The site on this GIY-YIG domain-containing protein posed a problem of fit. Aliphatic and aromatic side chains from its helices and strands lay beside backbone groups and charged residues, so a binder had to cover a greasy, uneven surface while leaving polar atoms with partners.

The target sequence was: MYFVYILYCPETGLSYVGHTSHLILRYYEHRDGMSRWTRRMRSPFLVYWEHFESRSEAMRREKYFKHGCGFRVRGEIIQRFTVEWM

The starting binder, a nanobody, was: QVQLQESGGGLVQAGESLRLSCAASGGGFIIAIMGWFRQAPGKEREFVASIDGETGSTYAMDFVKGRFTISRDNSKNTLYLQMNSLKPEDTAVYYCAALARPRGGTRRVGYIYWGQGTQVTVSS

Structure prediction before any mutation:
């Protein structure tokens, strides 16, 4: 079981896309600043995730969110979160 | 929103067992993943085990494999941790954690919600 997830920090406007097999642990690690890239995100929110049975599917979906049309979809997810949550 | 209440902690001797429970409550949310963390005095909170409510998949850290078993009763929205062969180094406050999202949305938004903790003390 694998996850693709999106983090967003409203205070900085930064977002991050990753994949993991341990979503709750990985999200906790991001909040503790253990990941170099997400250390700049003071209070990251987990705004999206999806399940995948294989790592390769999760990696392909992660790549989708980082480029092109997927990057725009990521922006829409974040915008939706800010409207509904904040 | 999400309220988590742990129970089942206490004082036991090394080699004995305990069963922790975590009752989840609060309308308007979906709990996707639940887990246990622990924190010993003077140490950072550490992950113990988790269970995915949709798939039933479990994951546990190596330091508890073979001794601790995580499970969930979805009908009661209750998480369990069966702790066998307890050691003094298992002494800690045990916290229930839930990754949950509001109902009625199509987006998978999640927070980690925490219980108040339950003390487990293992004497030699």
């Amino acid at each position: 079981m694998y996850f693709v997830y999106i983090l967003y920090c409203p205070e900085t406007g930064l977002s991050y896309v990753g994949h993991t097999s341990h979503l709750i642990l990985r999200y906790y690690e991001h909040r503790d600043g253990m990941s170099r890239w997400t250390r700049r995100m003071r209070s990251p929110f987990l705004v999206y995730w999806e399940h995948f049975e294989s790592r390769s599917e999760a990696m392909r979906r992660e790549k989708y969110f980082k480029h092109g049309c997927g990057f725009r979809v990521r922006g829409e997810i974040i915008q939706r979160f800010t409207v509904e949550w904040m | 929103q999400v309220q988590l209440q742990e129970s089942g902690g206490g004082l036991v001797q090394a080699g004995e067992s305990l069963r922790l429970s975590c009752a989840a409550s609060g309308g308007g949310f979906i709990i996707a993943i639940m887990g246990w963390f622990r924190q010993a005095p003077g140490k950072e909170r550490e992950f113990v085990a988790s269970i995915d409510g949709e798939t039933g998949s479990t994951y546990a850290m190596d330091f508890v494999k073979g001794r601790f078993t995580i499970s969930r009763d979805n009908s009661k929205n209750t998480l369990y941790l069966q702790m066998n062969s307890l050691k003094p180094e298992d002494t800690a406050v045990y916290y229930c954690a839930a990754l949950a999202r509001p109902r009625g949305g199509t987006r998978r938004v999640g927070y980690i919600y925490w219980g108040q903790g339950t003390q487990v003390t293992v004497s030699s």

Residues were numbered sequentially along each chain, without an antibody numbering scheme. All structures and binding effects were computed, and none was tested experimentally. Each variant was built on the incumbent, the best design so far, and compared with it.

Ile33Phe, in the binder's CDR1, produced looser predicted binding than the starting design. The isoleucine had packed against target Phe3, Leu23 and Ile24, whereas the variant could not be placed with confidence. A compact, branched side chain may have suited this patch better than a rigid ring.

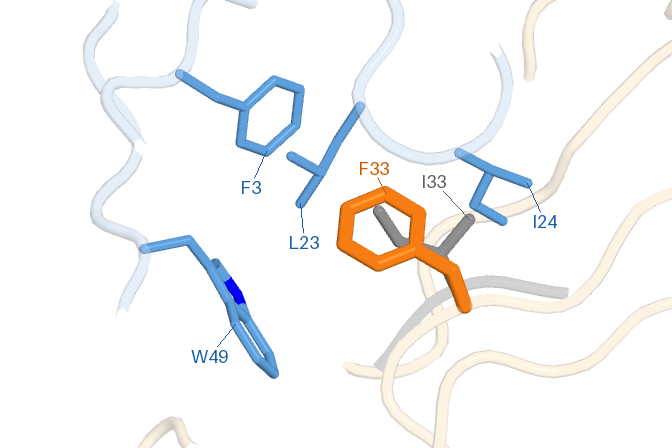
Ile33Phe is shown with the old side chain in gray, the new one in orange, and target Phe3, Leu23, Ile24 and Trp49 in blue. Here and below, any dashes link polar atoms that lie close in one sampled model; the discussion ignores those that don't recur across predictions.

For Gly110Ala, in CDR3, the model expected binding to rise. The glycine had hydrogen-bonded backbone to backbone with target Leu46; the alanine instead made a backbone hydrogen bond to target Tyr27 and packed on target Trp49. Added nonpolar contact and a less flexible loop plausibly outweighed some losses elsewhere. This variant became the incumbent.

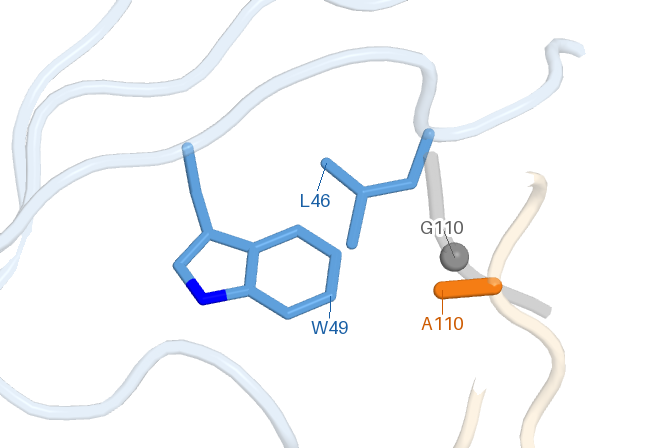
Gly110Ala is shown with target Leu46 and Trp49.

The Gly53Val and Tyr111Phe substitutions together reduced predicted affinity. Position 53, in CDR2, made no lasting contact either way, and either ring at 111 lay against target Phe45. Binder Thr106 and Arg107 even gained interactions near target Glu84, so the contacts did not explain the decline.

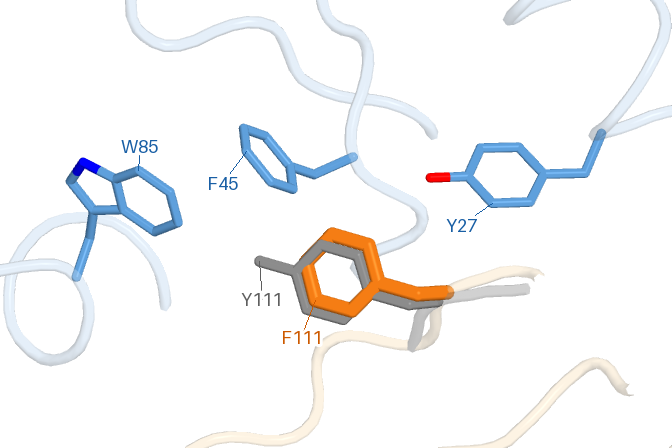
Tyr111Phe is shown with target Tyr27, Phe45 and Trp85.

Gly105Ser, in CDR3, gave looser modelled binding than the incumbent. Neither residue held on to the target, and binder Ala110 lost its hydrogen bond to target Tyr27. The serine may have disturbed the loop without finding a partner.

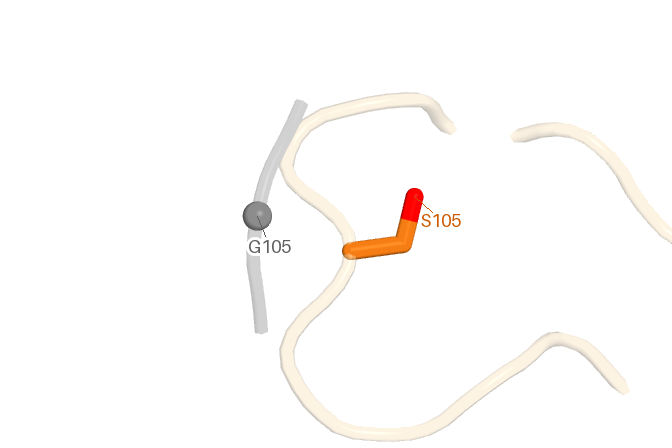
Gly105Ser is shown with no target residue near enough to draw.

For Gly105Ser, Arg107Val and Tyr111Phe combined, binding was expected to rise. Arg107 had formed a salt bridge with target Glu84; the valine packed on target Arg80 and Phe81 instead. Ser105 now hydrogen-bonded to target Glu84 and Trp85, and Phe111 reached Trp85 as well as target Phe45, although Ala110 left its new partners.

Two of these mutations had appeared in weaker variants, which suggested that their value depended on context. Removing the arginine may have let the loop settle against the helix, but Val107 was never tested alone. All three were carried forward.

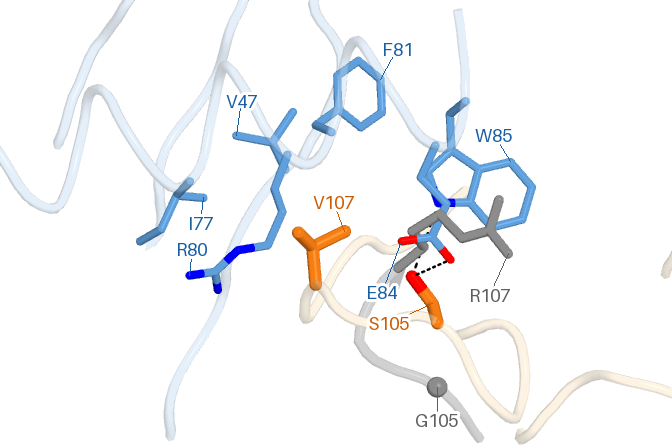
Arg107Val and Gly105Ser are shown with target Arg80, Phe81, Glu84 and Trp85, the old binder laid onto the new pose.

The Ile33Ser and Phe111Asn substitutions sharply reduced predicted affinity. Ser33 only grazed target Ile24, where the isoleucine had covered three nonpolar residues, and Asn111 abandoned target Phe45 and Trp85. Small polar groups probably left both patches poorly covered, though their separate costs were unknown.

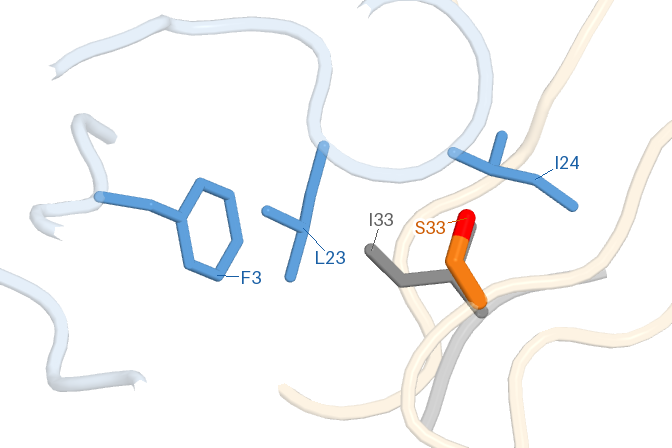
Ile33Ser is shown with target Phe3, Leu23 and Ile24.

Ser50Arg, Gly104Gln and Phe111Lys produced much looser predicted binding. In CDR2, Arg50 turned a glancing contact with target Ile24 into packing and hydrogen-bonded to target Ser21 and His22. Gln104 found no steady partner, while Lys111 kept target Trp85 but lost Phe45. The new bonds evidently did not compensate, perhaps because two charges had been brought against a largely nonpolar surface.

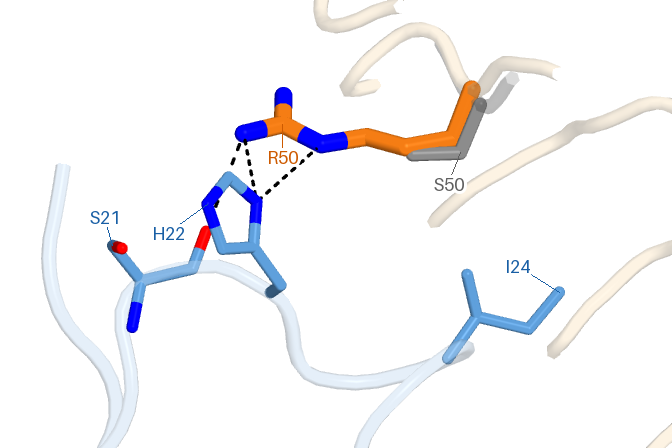
Ser50Arg is shown with target Ser21, His22 and Ile24.

For Gly35Lys, in CDR1, the model expected binding to fall steeply. The glycine had just brushed target Ile24, and the lysine variant yielded no reliable complex. There was probably too little room for a long, charged chain.

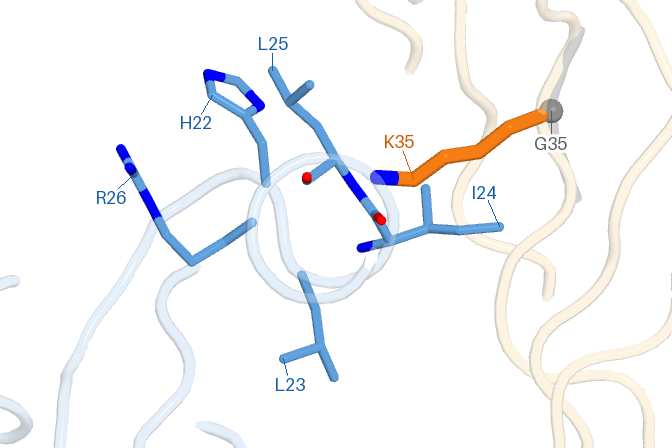
Gly35Lys, laid onto the earlier design's pose, is shown with target Leu23, Ile24 and Leu25.

The Ile33Phe and Arg108Leu substitutions lowered predicted affinity. This time Phe33 retained the isoleucine's partners and added target Trp49. In CDR3, Leu108 packed on target Tyr48 and Trp49 but lacked the arginine's hydrogen bonds to Trp49, including the link between backbones. Extra packing may have been a poor trade for that link, although Phe33 had already fared worse alone.

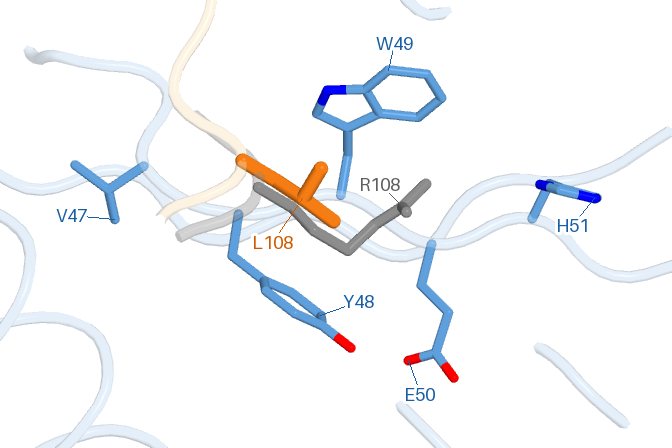
Arg108Leu is shown with target Tyr48, Trp49 and Glu50.

Ala97His, Ala110Leu and Ile112Asp, all in CDR3, gave looser modelled binding. His97 pressed more closely on target Ile24, and Leu110 added target Trp49 while keeping the backbone bond to target Leu46 that Ala110 had by then regained. Asp112 formed a salt bridge with target Arg31 but surrendered packing on Ile24. Stripping water from a carboxylate could have cost more than the bridge returned, though no mutation was isolated.

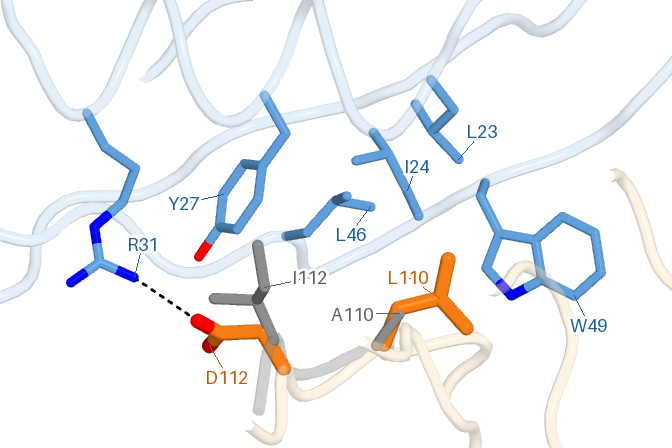
Ile112Asp and Ala110Leu are shown with target Ile24, Tyr27, Arg31, Leu46 and Trp49.

For Gly35Ala, binding was expected to hold about steady, and the incumbent stayed. The methyl group packed on target Ile24, which glycine had scarcely reached, while binder Ile33 lost target Phe3. The position seemed to tolerate a small addition, in contrast to lysine.

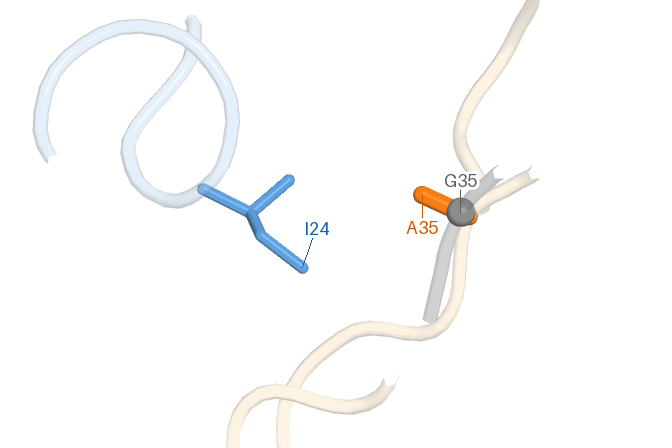
Gly35Ala is shown with target Ile24.

The Gly104Arg and Ile112Leu substitutions enhanced predicted affinity. Arg104, like the glycine, only skimmed target Glu84, and it also brushed Trp85. Leu112 packed on target Ile24 and Tyr27 just as isoleucine had. The contacts left the gain unexplained, although a positive charge near the glutamate or a subtly better fit could have helped. Both mutations entered the incumbent.

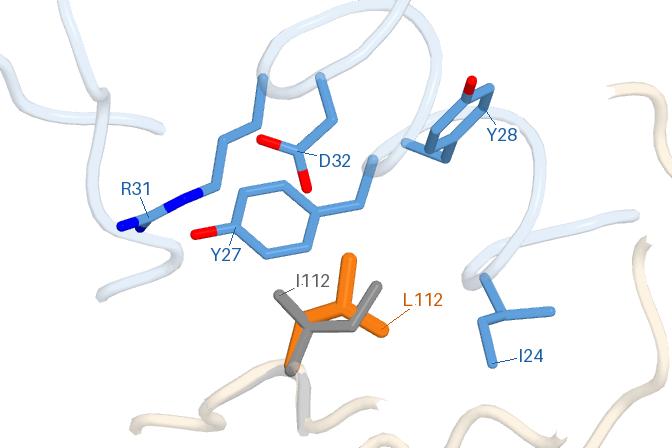
Ile112Leu is shown with target Ile24, Tyr27 and Tyr28.

Tyr59Trp and Leu99Phe produced far looser predicted binding. In CDR2, Trp59 kept the tyrosine's packing on target His22, hydrogen-bonded to it and reached target Leu25. In CDR3, Phe99 added target Leu46 to the leucine's partners, target Leu23, Ile24 and Tyr27. Larger rings touched more, but may have crowded the interface.

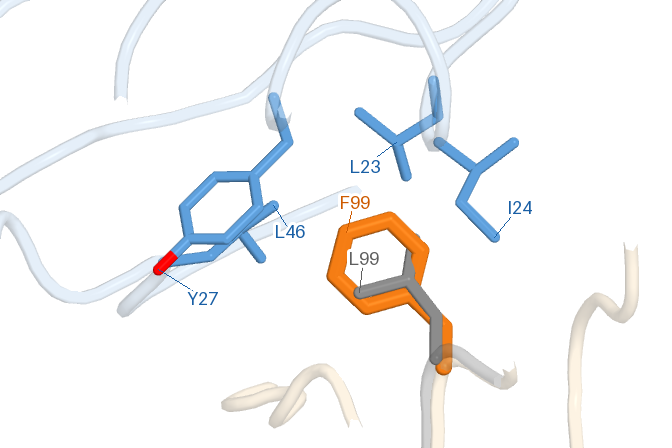
Leu99Phe is shown with target Leu23, Ile24, Tyr27 and Leu46.

For Leu99Tyr, the model expected a large fall in binding. The tyrosine kept the leucine's contacts, reached target Leu46 and hydrogen-bonded to the backbone of target Leu23. As a single mutation, it tied the loss to position 99 and supported the inference that a ring fitted poorly there.

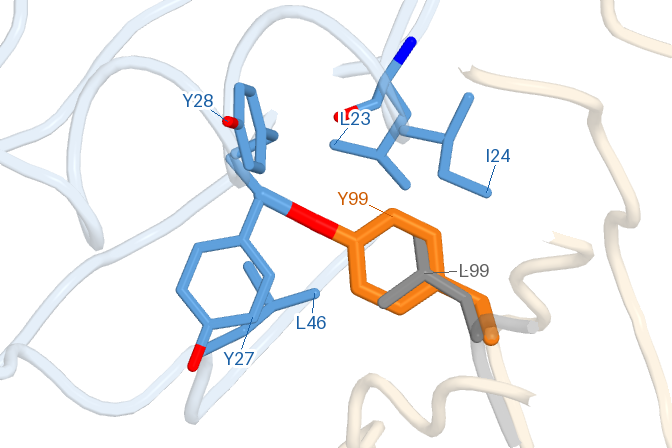
Leu99Tyr is shown with target Leu23, Ile24, Tyr27 and Leu46.

The Tyr59Phe, Val107Leu and Arg108Thr substitutions reduced predicted affinity. Phe59 still lay on target His22, and Leu107 on target Arg80 and Phe81. Thr108 preserved the hydrogen bonds to target Trp49 but lost the arginine's packing on target Tyr48, while binder Ser105 lost its bond to target Trp85. Together with Leu108, this hinted that position 108 needed both reach and backbone pairing.

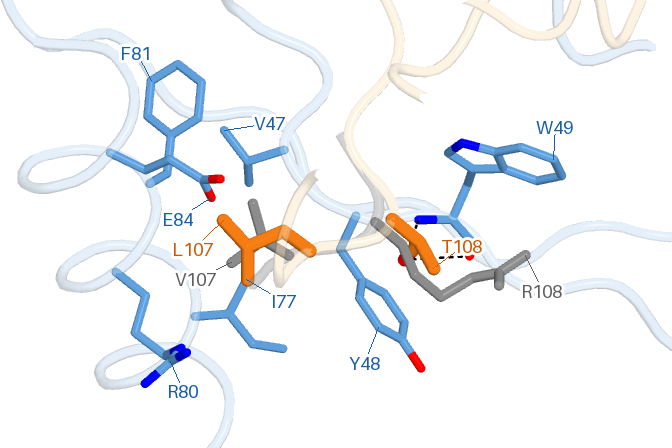
Val107Leu and Arg108Thr are shown with target Tyr48, Trp49, Arg80 and Phe81.

Ile33Arg, Ser50Leu and Ser105Asn gave much looser modelled binding. No dependable pose emerged, so the fate of Ile33's packing, Ser50's light contact and Ser105's hydrogen bonds could not be read. An arginine facing target Phe3, Leu23 and Ile24 was one plausible cause.

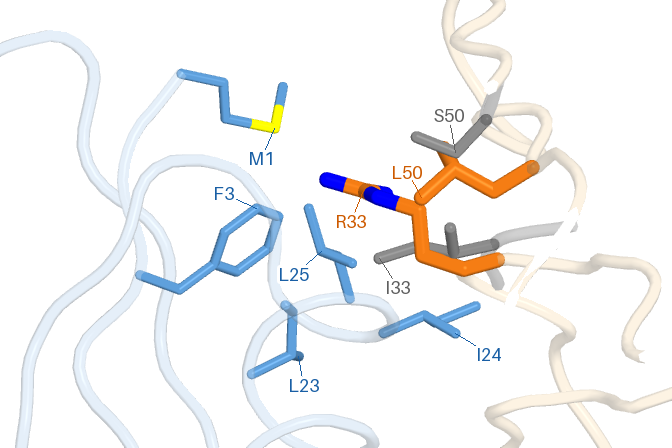
Ile33Arg and Ser50Leu are shown with target Phe3, Leu23 and Ile24.

For Ser50Gly, Asp52Asn and Phe111Tyr, binding was expected to fall. Gly50 lost the serine's faint contact with target Ile24, and Asn52 stayed as peripheral as the aspartate. Tyr111 kept target Phe45 but left Trp85, as did the hydrogen bond from binder Ser105. The added hydroxyl may have suited this loop arrangement less well.

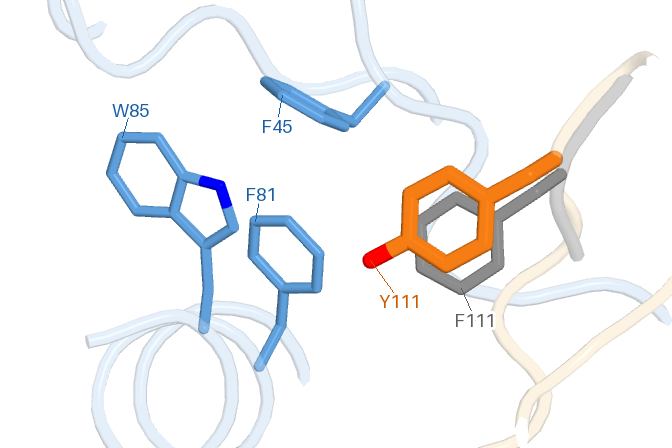
Phe111Tyr is shown with target Phe45, Phe81 and Trp85.

The Tyr59Arg substitution was roughly neutral for predicted affinity and was not retained. Arginine packed on target His22 as tyrosine had, suggesting that this contact did not require a ring.

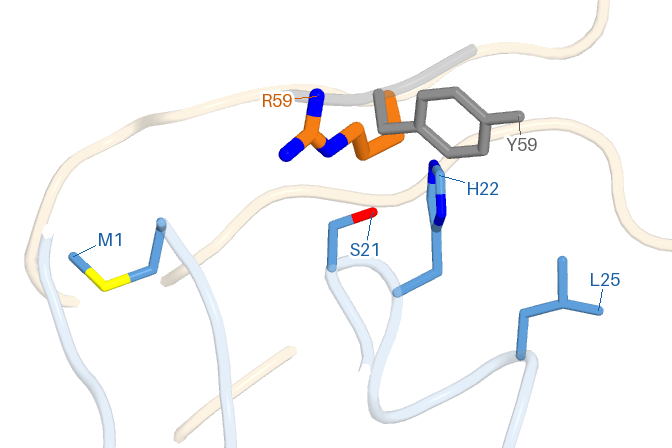
Tyr59Arg is shown with target Met1, Ser21, His22 and Leu25.

Leu99Trp and Val109Ile produced far looser predicted binding, and the complex could not be modelled with confidence. Leu99 had rested on target Leu23, Ile24 and Tyr27, and Val109 on target Val47, Phe81 and Trp85. Tryptophan matched the pattern of poorly tolerated rings at 99, leaving the effect of Ile109 unknown.

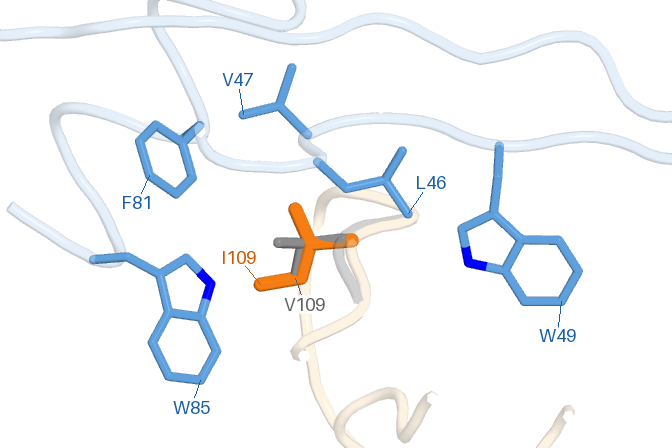
Val109Ile is shown with target Val47, Phe81 and Trp85.

The best design overall carried Gly104Arg, Gly105Ser, Arg107Val, Gly110Ala, Tyr111Phe and Ile112Leu, all in CDR3. Its interface was modelled with confidence, and it was predicted to bind far more tightly than the starting nanobody.

Its sequence was: QVQLQESGGGLVQAGESLRLSCAASGGGFIIAIMGWFRQAPGKEREFVASIDGETGSTYAMDFVKGRFTISRDNSKNTLYLQMNSLKPEDTAVYYCAALARPRRSTVRVAFLYWGQGTQVTVSS

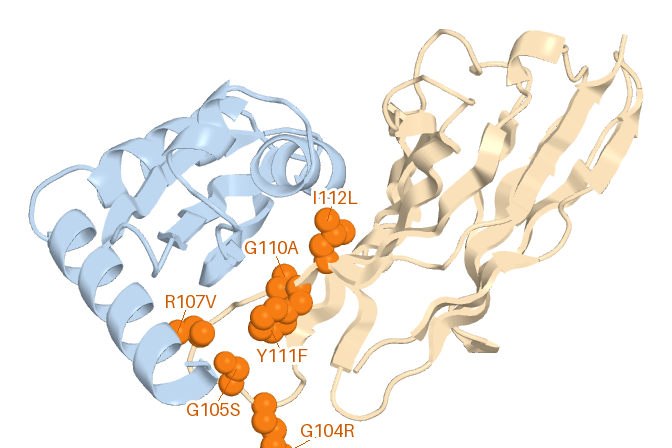
The whole final complex is shown with the target in pale blue, the binder in pale orange and the side chains that differ from the start as orange spheres.

Overall, the predictions favored aliphatic side chains of moderate size against target Leu23, Ile24 and Tyr27, supplied by binder Ile33, Leu99 and Leu112. Along the target strand, they favored backbone pairing from Ala110 to Leu46 and from Arg108 to Trp49, with the long arginine also covering Tyr48. Around target Phe45, Phe81 and Trp85, the preferred combination was nonpolar Val107, Val109 and Phe111, with Ser105 and Thr106 hydrogen-bonding to target Glu84.

The predictions argued against rings at binder positions 33 and 99 and a long, charged chain at 35. Less certainly, because the mutations came in groups, they disfavored polar or charged replacements at 33, 111 and 112. Added contacts often accompanied weaker predicted binding, so a close fit appeared to matter more than touching more of the target.